The target was a 2Fe-2S ferredoxin-type domain-containing protein from Zavarzinia: MAFRVKLPQFEVEIEVPRGMTILDAALDEDLDYPFFCRGGTCGRCKSVLVSGAVDLKPYAGFALTEREAAAGLILACRALPQADCEVTFLDAPATPG

The starting binder was a 124-residue nanobody (VHH): QVQLQESGGGLVQPGGSLRLSCAASGFTFGEYVMSWVRQAPGEGREWVSDISEDGDLTFYADSVKGRFTIARDNVKNTLYLLMDSLKSDDTAVYYCARRDVEIRGGTPTVYLHWGQGTQVTVSS

The site comprised the target's strands and turn from V48 to L56, its helix from E66 to A71, and nearby residues including G72, L73, T88 and L90. The binder's CDR3 ran along the strands and reached the end of the helix, CDR2 met target R67, and framework W47 covered a largely hydrophobic patch. Numbering is sequential along each chain rather than by antibody convention, and residues below are the binder's unless assigned to the target. All structures and binding outcomes were computed, and none was measured.

The first candidate carried V33→Y, and the verdict was a predicted equivalent binder. In CDR1, valine had rested against target A71, and tyrosine extended the contact to target A70, while D54 lost its salt bridge to target R67. The gain and loss may have offset each other, and the starting design was retained.

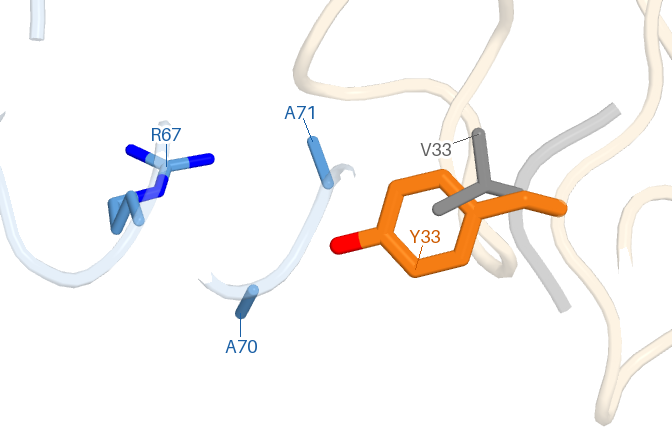
V33→Y beside target R67, A70 and A71, with the old side chain gray, the new one orange and target residues blue. Each close-up shows one of several predicted models, with close polar atoms joined by dashes; some don't hold up in repeat predictions, and the text doesn't count them.

Per the model, binding after V33→W with V101→S moved downward. The two valines had covered target A71, with V101 in CDR3 also reaching target G72. The candidate could not be placed reliably, so crowding by tryptophan and loss of nonpolar contact with serine remained only possible explanations.

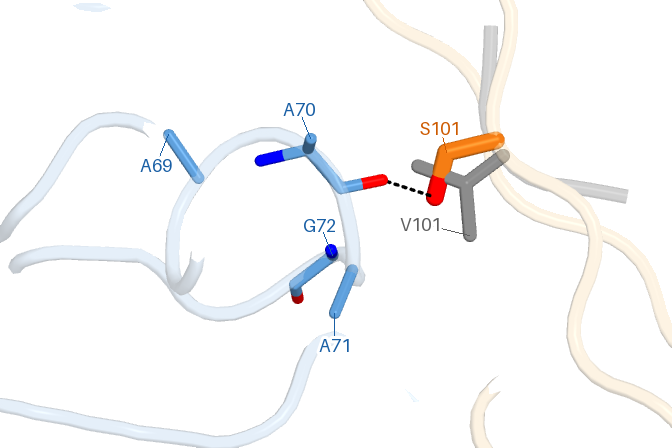
V101→S beside target A69, A70, A71 and G72.

I103→V with L112→F was predicted to destabilize the complex greatly. Both original CDR3 residues had made only glancing contact, I103 with target A69 and A70, and L112 with target V50. No dependable pose emerged, and those light contacts did not explain so large a loss.

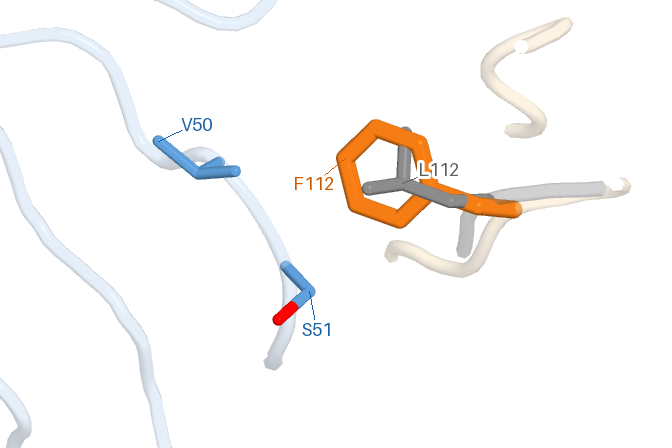
L112→F, overlaid on the earlier pose, beside target V50 and S51.

For L112→D alone, the predicted verdict was a severely impaired binder. Its position on the target was uncertain. Leucine had only grazed target V50, but placing a carboxylate near that nonpolar side chain could have imposed a desolvation cost.

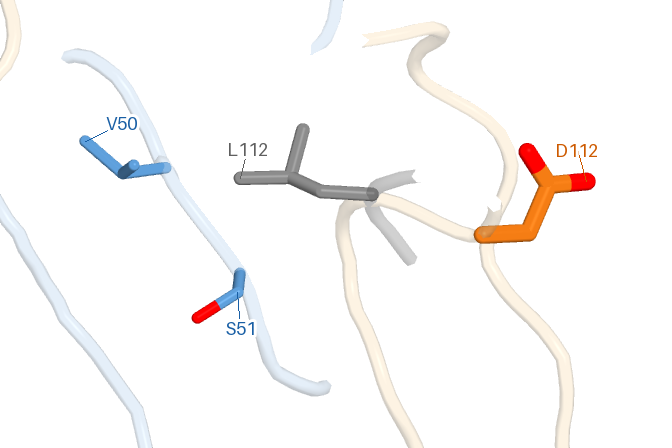
L112→D, overlaid on the earlier pose, beside target V50 and S51.

After L57→D with F59→V, modelled binding fell relative to the best design so far. In CDR2, L57 had lain against target R67, and F59 against target L73 and L90. Aspartate might in principle have paired with the arginine, but no reliable structure supported this. Both edits removed hydrophobic surface, a plausible cause of the decline.

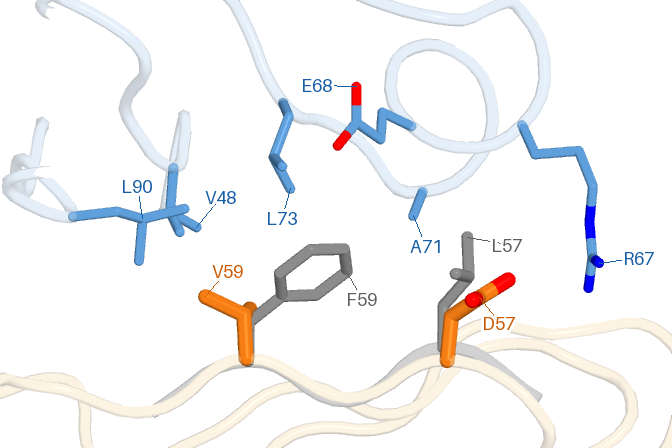
L57→D and F59→V, overlaid on the earlier pose, with target residues including R67, L73 and L90.

The computed outcome of V33→G with D56→Q was a strongly destabilized complex. Glycine removed the side chain that had touched target A71, and glutamine removed the charge that had paired with target R67. The new contacts were unresolved, and either edit could have been responsible.

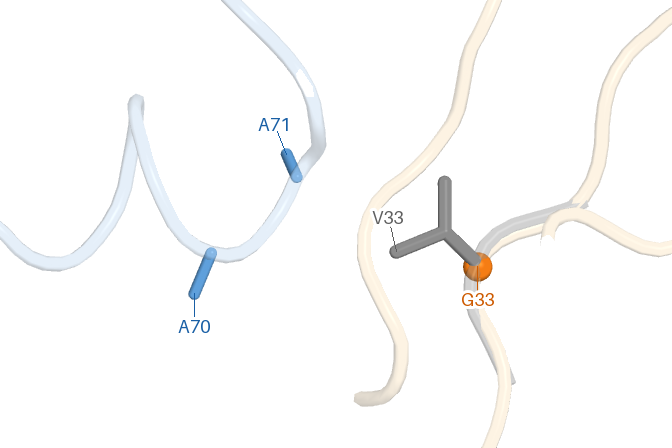
V33→G, overlaid on the earlier pose, beside target A70 and A71.

The D56→I candidate was predicted to be an impaired binder. Isoleucine could not replace the aspartate's salt bridge to target R67. Although the resulting pose was uncertain, this single edit suggested that an acid suited the position better than a branched hydrocarbon.

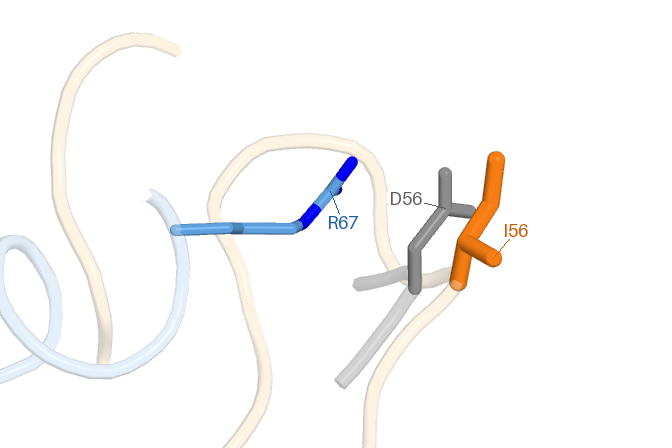
D56→I beside target R67.

Per the model, binding after G106→N moved upward. Glycine in CDR3 had scarcely reached target L56, whereas asparagine formed a backbone-to-backbone hydrogen bond with it, and F59 gained contact with target E68. Because the bond used the main chain, the benefit may have come from restricting a flexible loop to a suitable shape. This candidate became the best design so far.

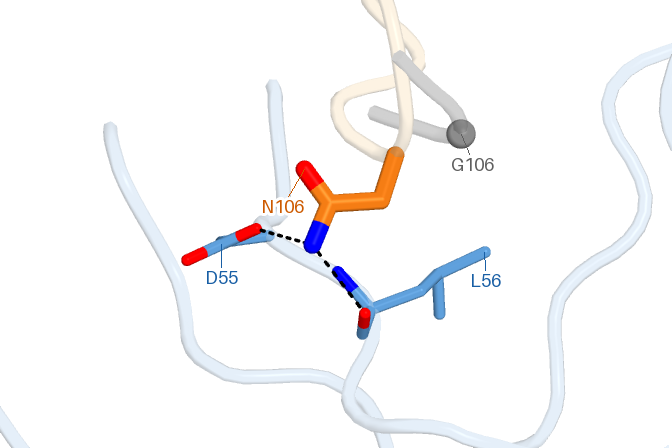
G106→N beside target D55 and L56.

V33→D with R99→K was predicted to destabilize that new complex severely. V33 had contacted target A71, and R99 had donated hydrogen bonds to the backbone of target L49 and A71. No trustworthy pose was obtained. Lysine may have been unable to span the groups bridged by arginine, or aspartate may have been poorly accommodated beside the alanine.

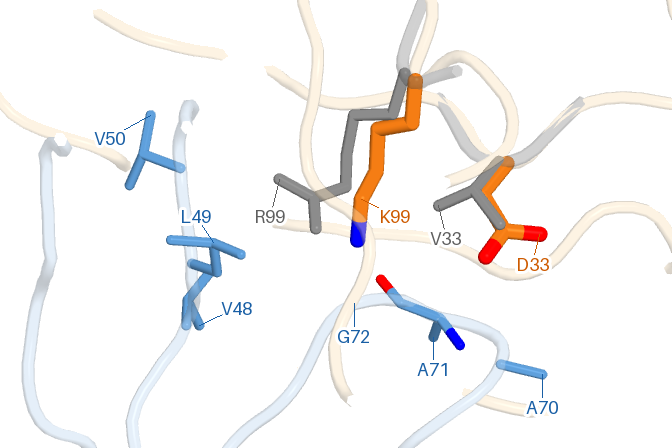
V33→D and R99→K, overlaid on the earlier pose, with target residues including L49 and A71.

For R99→F with T109→L, the computed verdict was a greatly impaired binder, with no well-defined placement. Phenylalanine could not supply the arginine's hydrogen bonds to the target backbone, and leucine added bulk where threonine had met target A53. The two effects were not separated.

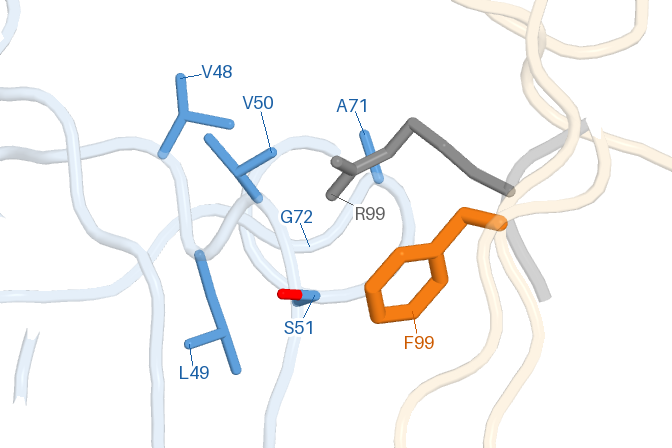
R99→F, overlaid on the earlier pose, beside target V48 to S51, A71 and G72.

Modelled binding after V101→H with N106→V moved sharply downward. V101 had sat against target G72, and N106 had made the backbone bond to target L56, but their replacements could not be located with confidence. A larger, polar histidine might have fitted poorly at the helix end, or β-branched valine might have disfavored the loop's shape.

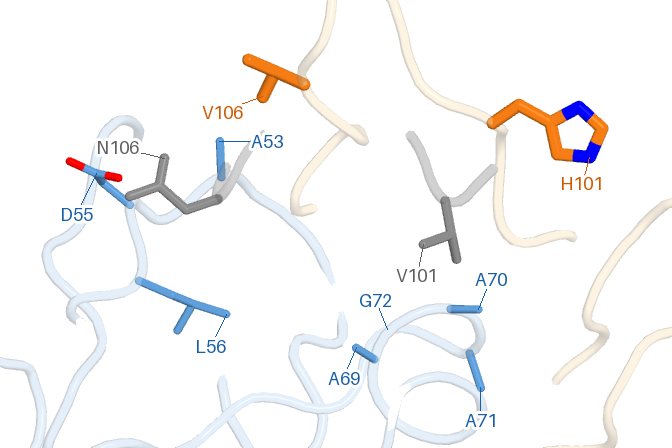
V101→H and N106→V, overlaid on the earlier pose, with target residues including L56 and G72.

The predicted outcome of D50→F with V101→L was a less stable complex. D50 had only brushed target V48 and A71, whereas phenylalanine packed against both and against target L73. Leucine extended the contact at 101 from target G72 to target A70 and A71. N106 and P108 also gained packing, but W47, F59 and D62 lost contact with target T88, E68 and D91, respectively. The added bulk may have shifted the binder at the expense of other parts of the interface.

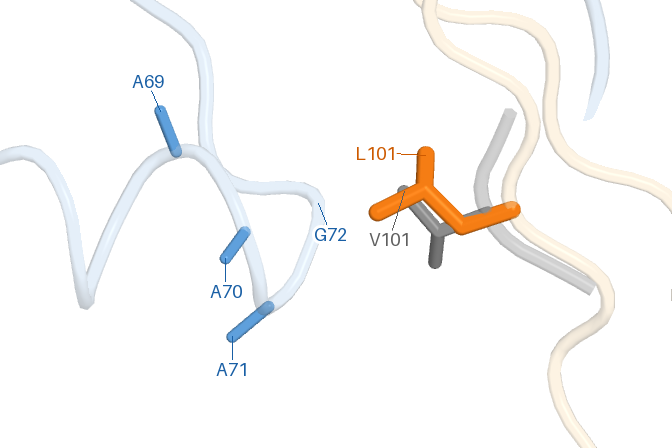
V101→L beside target A69, A70, A71 and G72.

The candidate with D54→Y and D56→Y was predicted to be a much poorer binder. In the best design so far, D54 formed a salt bridge with target R67, while D56 touched it only lightly. The tyrosines' contacts were uncertain, but removing both acids probably left the arginine without a charged partner.

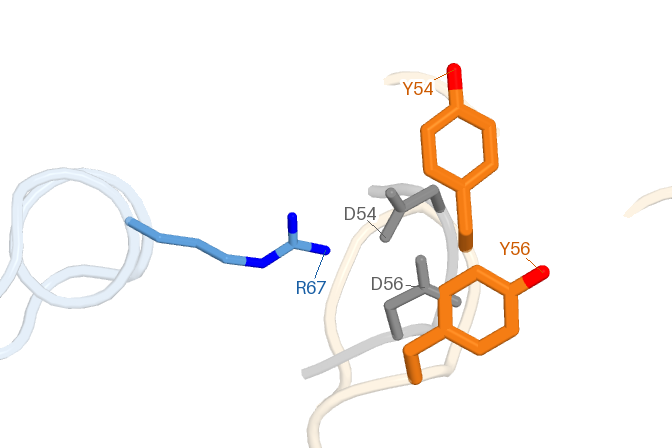
D54→Y and D56→Y beside target R67.

Per the model, binding after V101→T dropped steeply. Valine had packed against target G72, whereas threonine only skimmed target A69 to G72. The two side chains have nearly the same shape, so exchanging a methyl for a hydroxyl apparently sufficed to loosen the fit on this nonpolar surface.

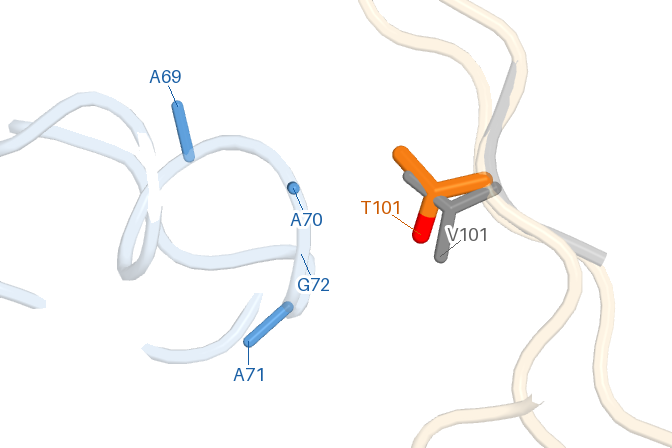
V101→T beside target A69, A70, A71 and G72.

P108→V with L112→Y was predicted to stabilize the complex greatly. Valine kept the backbone hydrogen bond to target V54 and the packing on target L56, while its other packing contact moved from target V54 to target L49. Tyrosine turned leucine's faint contact with target V50 into packing and a hydrogen bond to its backbone. Elsewhere, D56 regained its salt bridge to target R67, D62 hydrogen-bonded to target Q9, and R99 added a bond to the backbone of target V50. W47 lost contact with target T88 and L90, and F59 with target E68. The new polar contacts plausibly outweighed these losses, although neither edit could be credited alone. Both were carried forward.

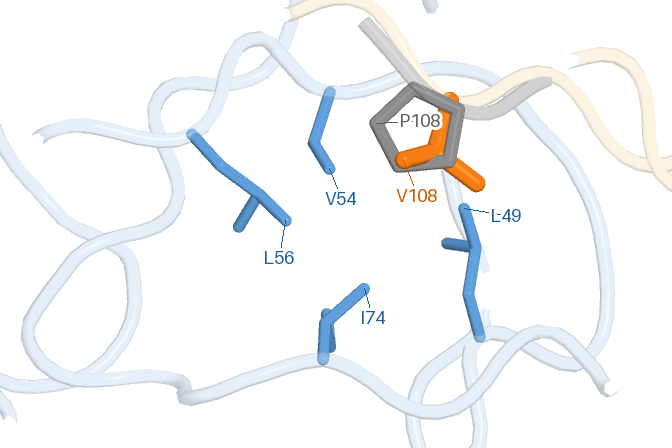
P108→V beside target L49, V54, L56 and I74.

For F59→L with N106→P, the predicted verdict was an equivalent binder. Leucine still covered target L73 and L90, and proline preserved the backbone bond to target L56, suggesting that this bond did not require the asparagine side chain. W47 regained target T88 and T107 hydrogen-bonded to target D55, without evident net benefit. The edits were not kept.

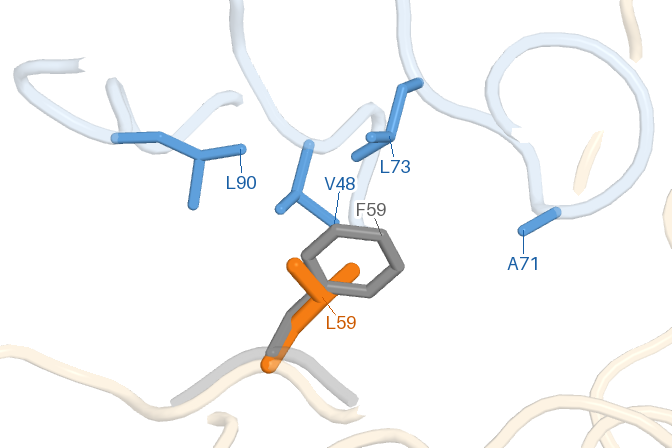
F59→L beside target V48, A71, L73 and L90.

After L57→W with V110→I, computed binding moved downward. Tryptophan kept leucine's contacts with target R67 and E68 and added target A71. Isoleucine, like valine, lay against target L49 and S51 and made a backbone bond to target G52. W47, F59 and D62 also gained packing, so the contacts did not account for the decline.

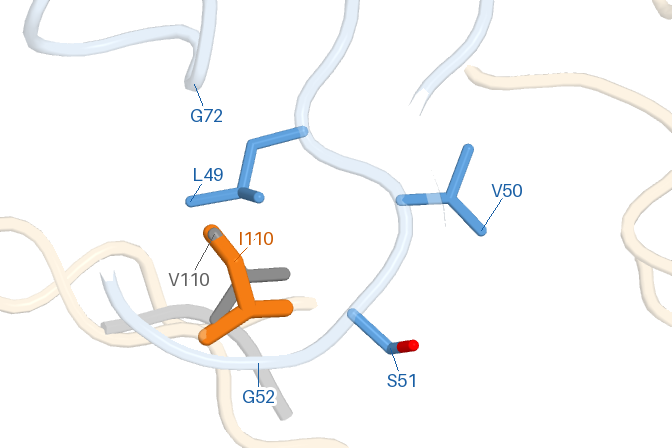
V110→I beside target L49 to G52 and G72.

The predicted outcome of I103→R with V110→I was a more stable complex. Where I103 had hardly touched target A69 and A70, arginine packed against both and formed a salt bridge with target E66. I110 again preserved valine's contacts, and W47 regained target T88. The new charge pair was a plausible source of the gain, though neither edit was tested alone. Both were kept.

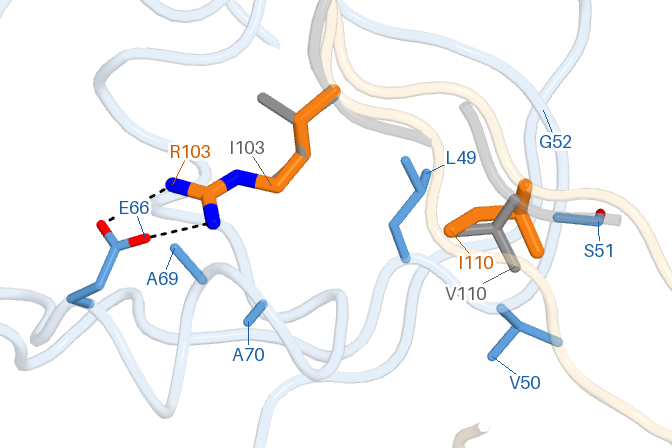
I103→R and V110→I with target L49 to G52, E66, A69 and A70.

The best design overall combined I103→R, G106→N, P108→V, V110→I and L112→Y, all in CDR3, and was predicted to bind far better than the start: QVQLQESGGGLVQPGGSLRLSCAASGFTFGEYVMSWVRQAPGEGREWVSDISEDGDLTFYADSVKGRFTIARDNVKNTLYLLMDSLKSDDTAVYYCARRDVERRGNTVTIYYHWGQGTQVTVSS

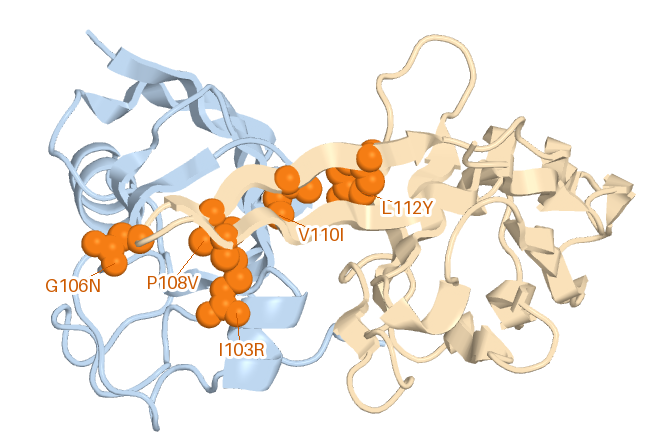
The whole final complex, with the target pale blue, the binder pale orange and side chains that differ from the start as orange spheres.

Taken together, the predictions favored a CDR3 that hydrogen-bonded to the target's backbone, through its own main chain at 106, 108 and 110 and through the side chains of R99 and Y112. Aliphatic residues at 108 and 110 covered target L49. Asparagine was preferred to glycine at 106, and proline was tolerated there alongside leucine at 59. Around the target helix, the favored design offered complementary charges, with D54 and D56 facing target R67 and R103 facing target E66, and kept a compact, nonpolar valine at 101. V33, W47, L57 and F59 supplied the surrounding hydrophobic contact, with tyrosine tolerated at 33.

The predictions most directly disfavored threonine at 101, aspartate at 112 and isoleucine at 56. Paired edits also argued, less specifically, against replacing R99, removing both acids near target R67, or introducing large aromatic residues at 50 or 57, even where these added contact.